Student: A tryptophan stands out midway along a helical stretch of our target, an HTH arsR-type domain-containing protein. How does this 77-residue minibinder meet it?

Target sequence: MNSTFRTLSEPNRLRMVELLREGPLTVGEIADRLGLSQPQTSKHLRALSAAGFVEVQAIANRRICKLRPQPLLELGAWLESFSHSWDEKLDRLGNYMQELQRK

Starting binder: MYEEKYELIRNAFSGIQRGELSEEELEEVSERAVEVLKELLEIVDPEIREDIEDMIEFFENESPTVLAAVRIVRSLQ

A model of the two together, with the target as the first chain:
């Protein structure tokens, strides 16, 4: 698993993505909704933007944040592959433990 | 005894796949899974060790990221 997806493990970053799923928001709106300071909010948004999950657009005097669709689609595909690999590992473990118990 | 250990590990992963765990529940589930996996690692043959080590790495370091990813993907559907 690469560092891009590790960006999502921080609870506030997840909450920001969930908010932005409903539509674009300004940095101030995100900060207000989450009860965070604007510096804290900006730090998390820079991390999400650097990882490719969020796009920040300067429109007039406002910074509008929205989710980028392509990295989210790639995330979905990765999860399907990850789950398949894990199902195989679990099957092997289960078979092994049944054989161990029989011996 | 081994069936209970397997079910604990399987249920932990299933809970993460569903994306319906709080941060505290994730931590508890991951810690319990690691404890069980480390116990198994002491008694298993080499053929299964890599799988167990991969599972430990997941629960120790990757499970919050995967849970977050699951929750985001579910919200898009």
């Amino acid at each position: 698993m690469n560092s891009t997806f590790r960006t999502l493990s921080e609870p506030n970053r997840l909450r920001m993505v969930e908010l932005l799923r409903e539509g674009p928001l300004t940095v101030g709106e995100i900060a207000d909704r989450l009860g965070l300071s604007q510096p804290q909010t900006s730090k998390h948004l820079r991390a999400l933007s650097a990882a490719g999950f969020v796009e920040v657009q300067a429109i007039a005097n406002r910074r509008i944040c929205k989710l980028r669709p392509q990295p989210l689609l790639e995330l979905g595909a990765w999860l399907e592959s990850f789950s398949h690999s894990w199902d195989e590992k679990l099957d092997r473990l289960g078979n092994y433990m049944q054989e161990l118990q029989r011996k | 005894m081994y069936e209970e250990k397997y079910e604990l590990i399987r249920n932990a992963f299933s809970g993460i796949q569903r994306g319906e765990l709080s941060e505290e529940e994730l931590e508890e589930v991951s810690e319990r899974a690691v404890e069980v996996l480390k116990e198994l690692l002491e008694i298993v043959d080499p053929e299964i060790r890599e799988d167990i080590e991969d599972m430990i790495e997941f629960f120790e370091n990757e499970s919050p990221t995967v849970l977050a990813a699951v929750r985001i993907v579910r919200s898009l559907q």

Tutor: All structures and outcomes here are computed predictions, with no experimental measurement behind them. That tryptophan is target Trp86, surrounded by binder Phe13, Met55, Phe58 and Phe59. The binder's first helix follows the target toward Met97, while the end of its third helix lies near target Phe5, Leu14 and Leu75.

Student: Take binder Lys5 to Trp, Phe13 to His and Glu62 to Gln. Lys5 grazes target Met97, Phe13 rests on target Phe82, Trp86 and Leu90, and Glu62 meets target Met1.

Tutor: This mutant is predicted to be severely damaging, and it has no reliable placement. Polar histidine may suit that hydrophobic patch poorly, but any of the mutations could be responsible.

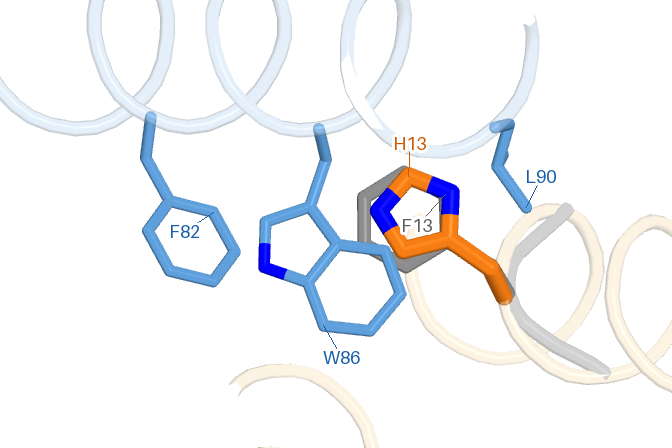
Phe13 to His is overlaid on the earlier pose by target Phe82, Trp86 and Leu90, with the old side chain gray, the new orange and the target blue. Throughout, dashed lines are the polar contacts of just the one model drawn; the text counts only contacts that most of the models share.

Student: What about Glu53 to Ala, Ala68 to Val and Ser75 to Ala, in the third helix? Glu53 has no stable contact, Ala68 brushes target Leu8, Ser9 and Leu14, and Ser75 hydrogen-bonds to target Arg21.

Tutor: Predicted binding is improved, making this the current lead. Val68 sits against target Phe5, while Ala75 gives up the hydrogen bond. Valine plausibly fills spare room, though its contribution isn't isolated.

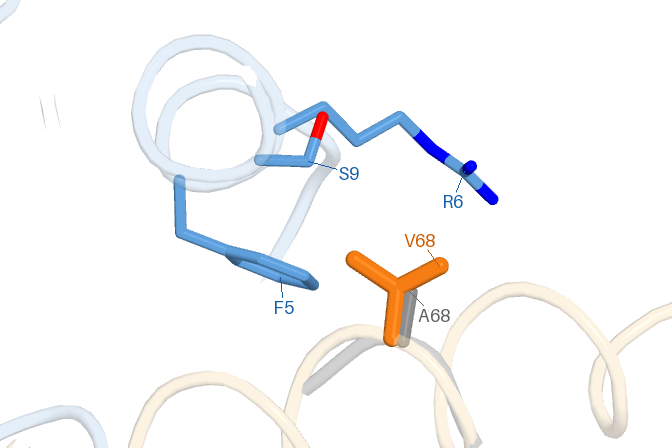
Ala68 to Val is shown by target Phe5, Arg6 and Ser9, with the old binder overlaid on the new pose.

Student: In that lead, binder Phe13 touches target Phe82 and Trp86. What does Phe13 to Tyr do?

Tutor: It is predicted to be tolerated, without gain, so it isn't kept. Tyrosine leaves target Phe82 but stays on Trp86, which may be enough.

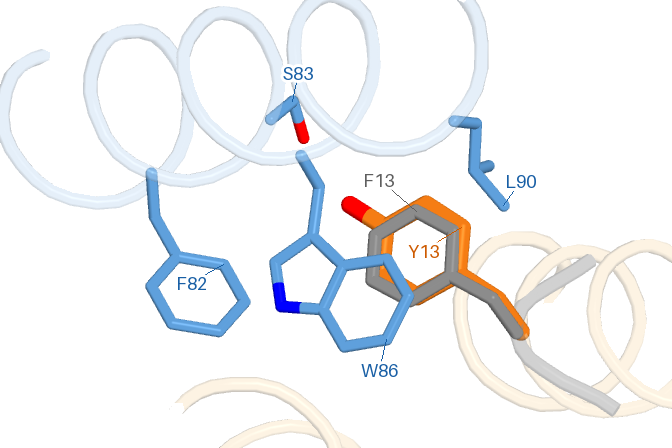
Phe13 to Tyr appears with target Phe82, Ser83, Trp86 and Leu90.

Student: And Glu3 to Leu, Phe13 to Leu and Phe58 to Tyr? Glu3 skims target Gln101, and both phenylalanines contact target Phe82 and Trp86.

Tutor: That mutant scores below the current lead. Leu3 gains contacts around target Met97, Tyr58 keeps its partners, and Leu13 meets target Trp86 and Leu90. However, binder Tyr6 loses its hydrogen bond to target Leu90's backbone, and binder Phe59 leaves Trp86, suggesting a disturbed central fit.

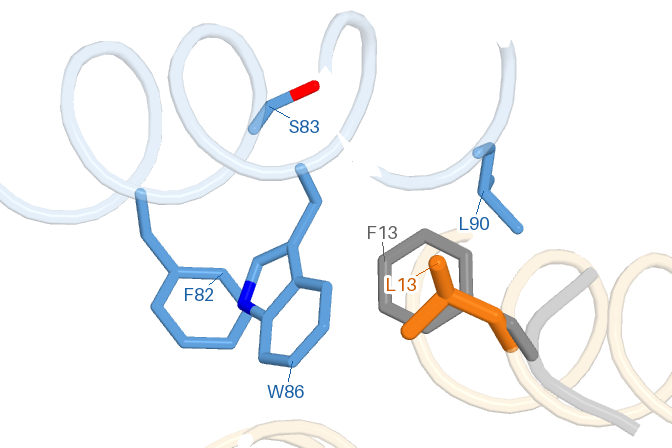
Phe13 to Leu is drawn beside target Phe82, Ser83, Trp86 and Leu90.

Student: Binder Leu76 touches target Leu14, Val17, Glu18 and Leu72, and its backbone bonds to target Arg21. What follows from Leu76 to Ala?

Tutor: The mutant is predicted to bind more tightly and becomes the current lead. Ala76 retains only target Leu72, but binder Ile72 now reaches target Phe53, and binder Ala75 reaches target Val17. A smaller side chain probably lets the helix settle better.

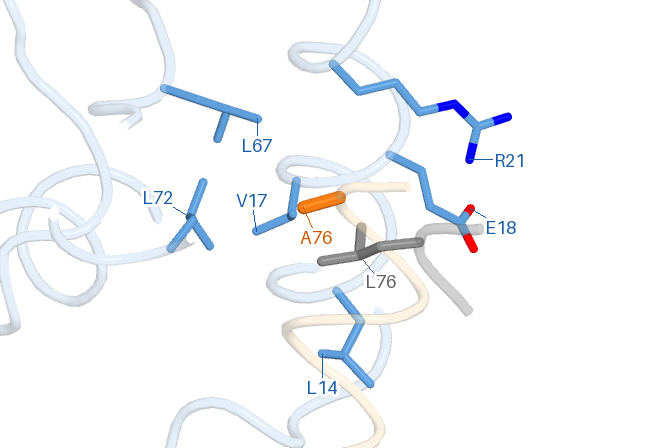
Leu76 to Ala is shown among target Leu14, Val17, Glu18, Arg21, Leu67 and Leu72.

Student: Consider Tyr2 to Asn, Arg74 to Lys and Ala75 to Ser. Tyr2 covers target Met97 and Leu100, Arg74 has no regular partner, and Ala75 touches target Val17.

Tutor: Predicted binding is sharply reduced. Asn2 keeps only target Met97. Ser75 makes a backbone hydrogen bond to target Arg21, but binder Ile72 leaves target Phe53. Lost hydrophobic packing at both ends may explain it.

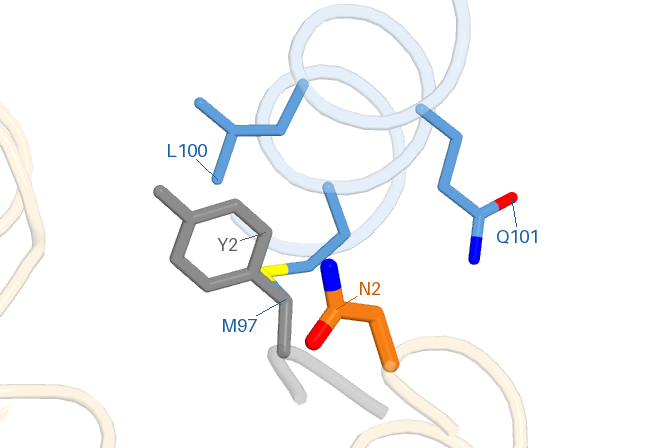
Tyr2 to Asn appears near target Met97, Leu100 and Gln101.

Student: How about Glu35 to Ala, Ala69 to Met and Arg71 to Leu? Glu35 makes no lasting contact, Ala69 faces target Phe5, Leu75 and Leu79, and Arg71 lies on target Leu14.

Tutor: Predicted binding is essentially unchanged, and the lead stays. Met69 adds target Trp78, and Leu71 keeps target Leu14. There seems to be room for methionine, without evident reward.

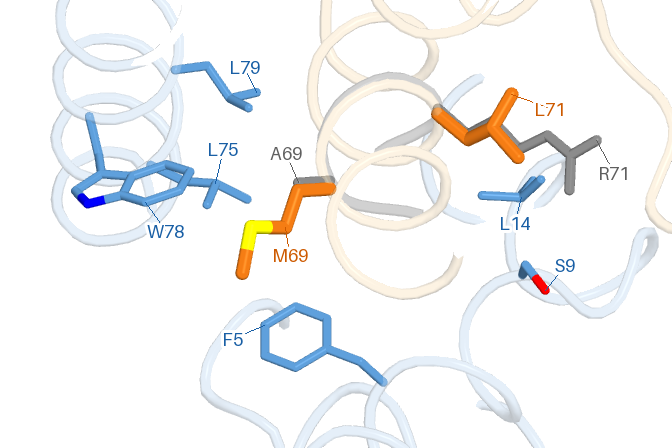
Ala69 to Met and Arg71 to Leu are shown with target Phe5, Ser9, Leu14, Leu75, Trp78 and Leu79.

Student: Binder Gln17, in the first helix, hydrogen-bonds to target Ser83. What of Gln17 to Met?

Tutor: It is predicted to be harmless but no better, and isn't carried forward. Met17 trades that bond for contact with target Phe82, perhaps an even exchange. Binder Asp54 also loses its salt bridge to target Lys89.

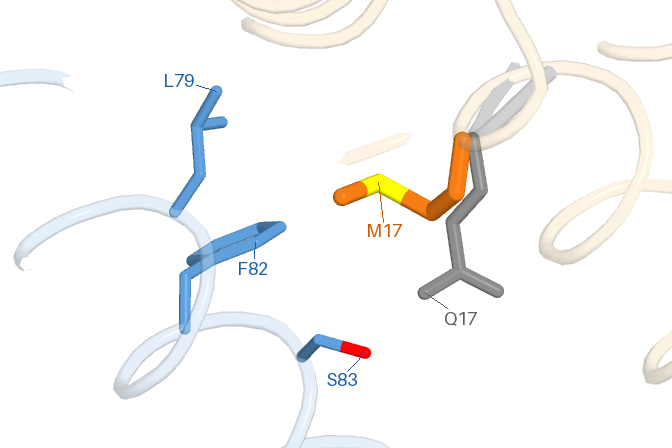
Gln17 to Met is drawn with target Leu79, Phe82 and Ser83.

Student: Suppose we have Glu3 to Tyr, Phe13 to Thr and Thr65 to Leu. Glu3 grazes target Gln101, Phe13 meets target Phe82 and Trp86, and Thr65 touches target Phe5 and hydrogen-bonds to target Arg6.

Tutor: Together they are predicted to be very harmful. Tyr3 reaches target Gln98 and Gln101, and Thr13 hydrogen-bonds to target Trp86 but leaves Phe82. Leu65 loses the Arg6 bond, and binder Tyr6 and Gln17 lose their hydrogen bonds too. The gains apparently cannot offset those losses.

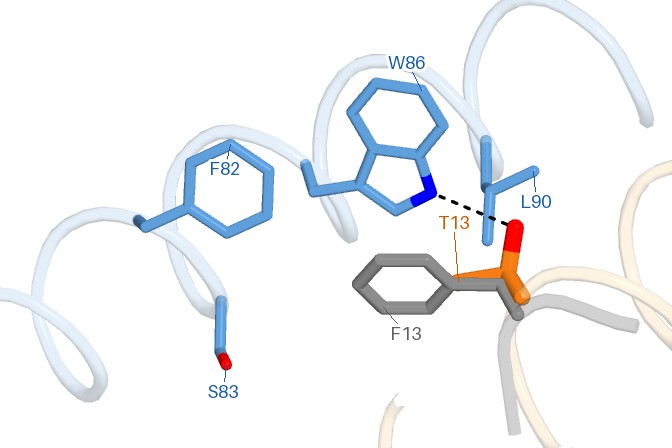
Phe13 to Thr appears beside target Phe82, Ser83, Trp86 and Leu90.

Student: What happens with Phe58 to Tyr, Phe59 to Met and Ile72 to Pro? Both phenylalanines contact target Trp86, and Ile72 nestles among target Phe5, Leu8, Phe53 and Leu75.

Tutor: This scores far below the current lead, with no trustworthy bound arrangement. Proline lacks the backbone hydrogen a helix needs, so it is my main suspect, although the other mutations may contribute.

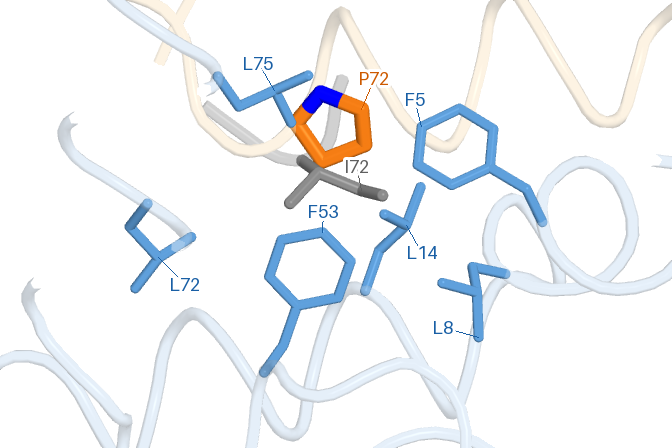
Ile72 to Pro is overlaid on the earlier pose among target Phe5, Leu8, Leu14, Phe53, Leu72 and Leu75.

Student: And Tyr2 to Asn, Val68 to Ser and Ala75 to Ser? Tyr2 covers target Met97 and Leu100, Val68 meets target Phe5, Arg6, Leu8 and Ser9, and Ala75 touches target Val17.

Tutor: The mutant is predicted to bind much more weakly. Asn2 and Ser75 hardly reach the target, and Ser68 shifts to target Leu14. Small polar groups probably cover these largely nonpolar surfaces poorly.

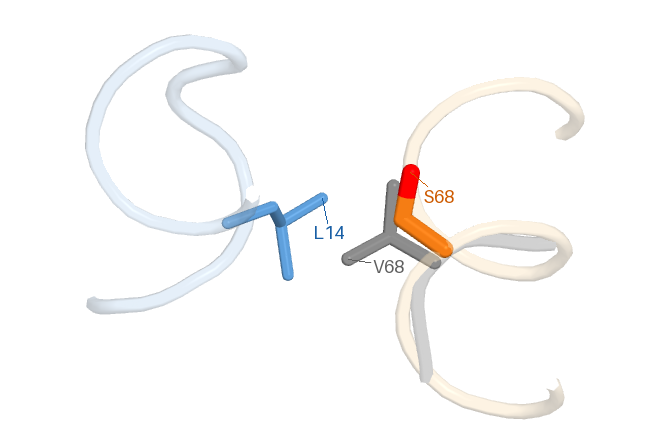
Val68 to Ser is shown by target Leu14, with the old binder overlaid on the new pose.

Student: Take Tyr2 to Phe, Ile48 to Asp and Val73 to Arg. Tyr2 has those same partners, Ile48 lies against target Arg92 and Tyr96, and Val73 against target Leu75, Gly76 and Leu79.

Tutor: That combination is predicted to be highly damaging. Phe2 preserves its contacts, whereas Asp48 keeps only target Tyr96 and Arg73 only target Leu79. Putting charges into hydrophobic packing is the likely cost.

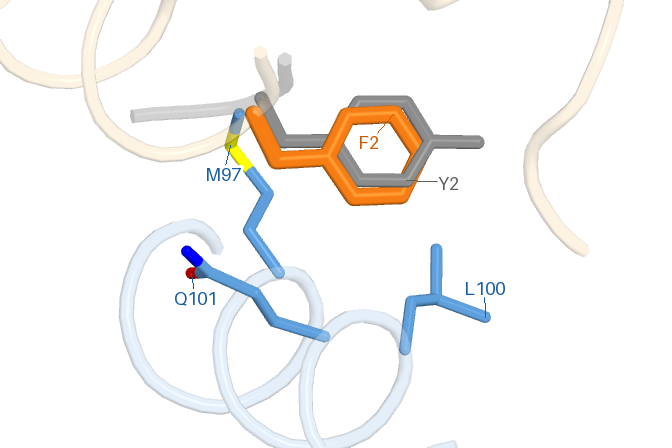
Tyr2 to Phe is drawn near target Met97, Leu100 and Gln101.

Student: What about Tyr6 to Leu, Met55 to Leu and Val68 to Ile? Tyr6 bonds to target Leu90's backbone and touches target Leu93, Gly94 and Met97. Met55 spans target Trp86, Lys89, Leu90 and Leu93, and Val68 sits by target Phe5 and Leu8.

Tutor: Predicted binding is reduced. Leu6 loses the hydrogen bond and target Met97, Leu55 loses target Lys89 and Leu93, and Ile68 loses target Leu8. All are hydrophobic, so shape and reach seem to matter too.

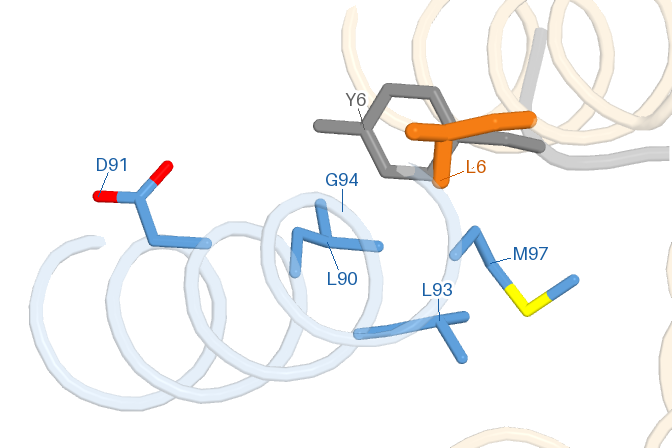
Tyr6 to Leu appears with target Leu90, Asp91, Leu93, Gly94 and Met97.

Student: How do Phe13 to Tyr, Glu47 to Gly and Arg71 to Leu fare? Phe13 touches target Phe82 and Trp86, Glu47 has no persistent contact, and Arg71 meets target Leu14.

Tutor: They are predicted to be advantageous, and this becomes the current lead. Tyr13 contacts target Trp86 and Leu90, Leu71 stays on target Leu14, and Gly47 has no partner. Binder Ile48 regains target Leu93, which may help, while binder Asp54 loses its salt bridge. Tyr13 and Leu71 each appeared in neutral mutants, so the contacts don't settle the cause.

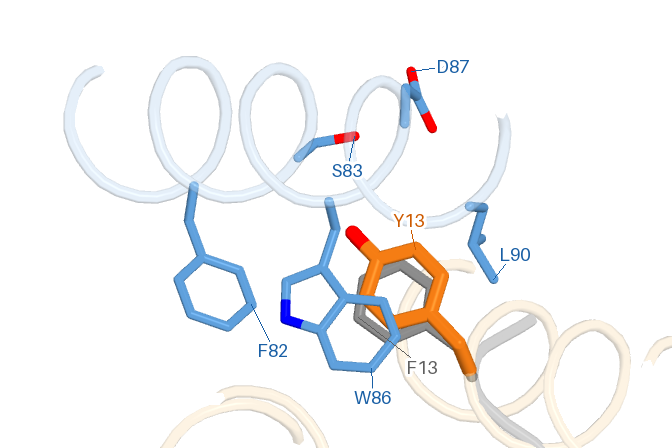
Phe13 to Tyr is shown with target Phe82, Ser83, Trp86, Asp87 and Leu90.

Student: Consider Glu23 to Gln, Phe58 to Val and Ala76 to Asp. Glu23 lacks a stable partner, Phe58 rests on target Phe82 and Trp86, and Ala76 on target Leu72.

Tutor: Predicted binding is greatly reduced, and the binder's position becomes uncertain. Valine may leave a gap beside the aromatic rings, while aspartate would bring charge against a leucine.

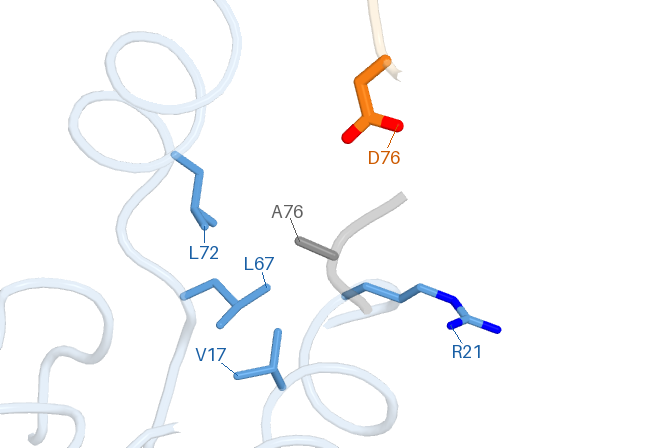
Ala76 to Asp is overlaid on the earlier pose near target Val17, Arg21, Leu67 and Leu72.

Student: At the binder's C-terminus, the Gln77 backbone hydrogen-bonds to target Arg21. What does Gln77 to Glu do?

Tutor: It is predicted to be strongly harmful. Glu77 holds no consistent contact, and binder Pro64 leaves target Arg6. The extra charge may shift the helix, but these contacts don't fully explain so large an effect.

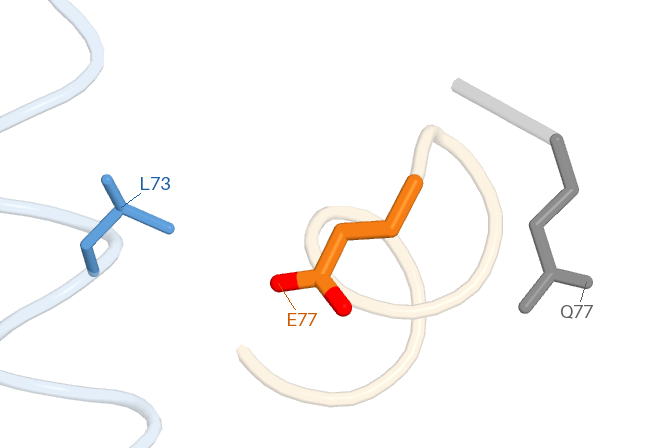
Gln77 to Glu is shown with target Leu73, with the old binder overlaid on the new pose.

Student: Which design is best overall?

Tutor: The one carrying Phe13 to Tyr, Glu47 to Gly, Glu53 to Ala, Ala68 to Val, Arg71 to Leu, Ser75 to Ala and Leu76 to Ala. It scores far above the start, with a confidently predicted interface.

Final binder: MYEEKYELIRNAYSGIQRGELSEEELEEVSERAVEVLKELLEIVDPGIREDIADMIEFFENESPTVLVAVLIVRAAQ

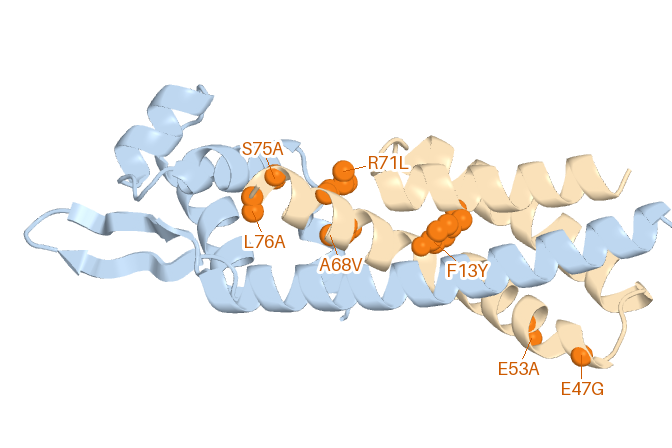
The final complex shows the target in pale blue, the binder in pale orange and side chains that differ from the start as orange spheres.

Student: So what does this target want from a binder?

Tutor: The predictions favor enclosing target Trp86 with Phe or Tyr at binder position 13, alongside Met55, Phe58 and Phe59. Along that target helix, they favor binder Tyr6 with its hydrogen bond, an aromatic ring at position 2 and hydrophobic Ile48. Toward target Phe5, Leu75 and Leu72, they favor binder Val68, Ile72 and Val73, then small alanines at 75 and 76, with Thr65 and Gln77 bonding to target Arg6 and Arg21 respectively.

They disfavor Glu at binder position 77. Judging only from combined mutations, they also disfavor charges at 48, 73 and 76, small polar residues at 2, 13 and 68, and proline at 72.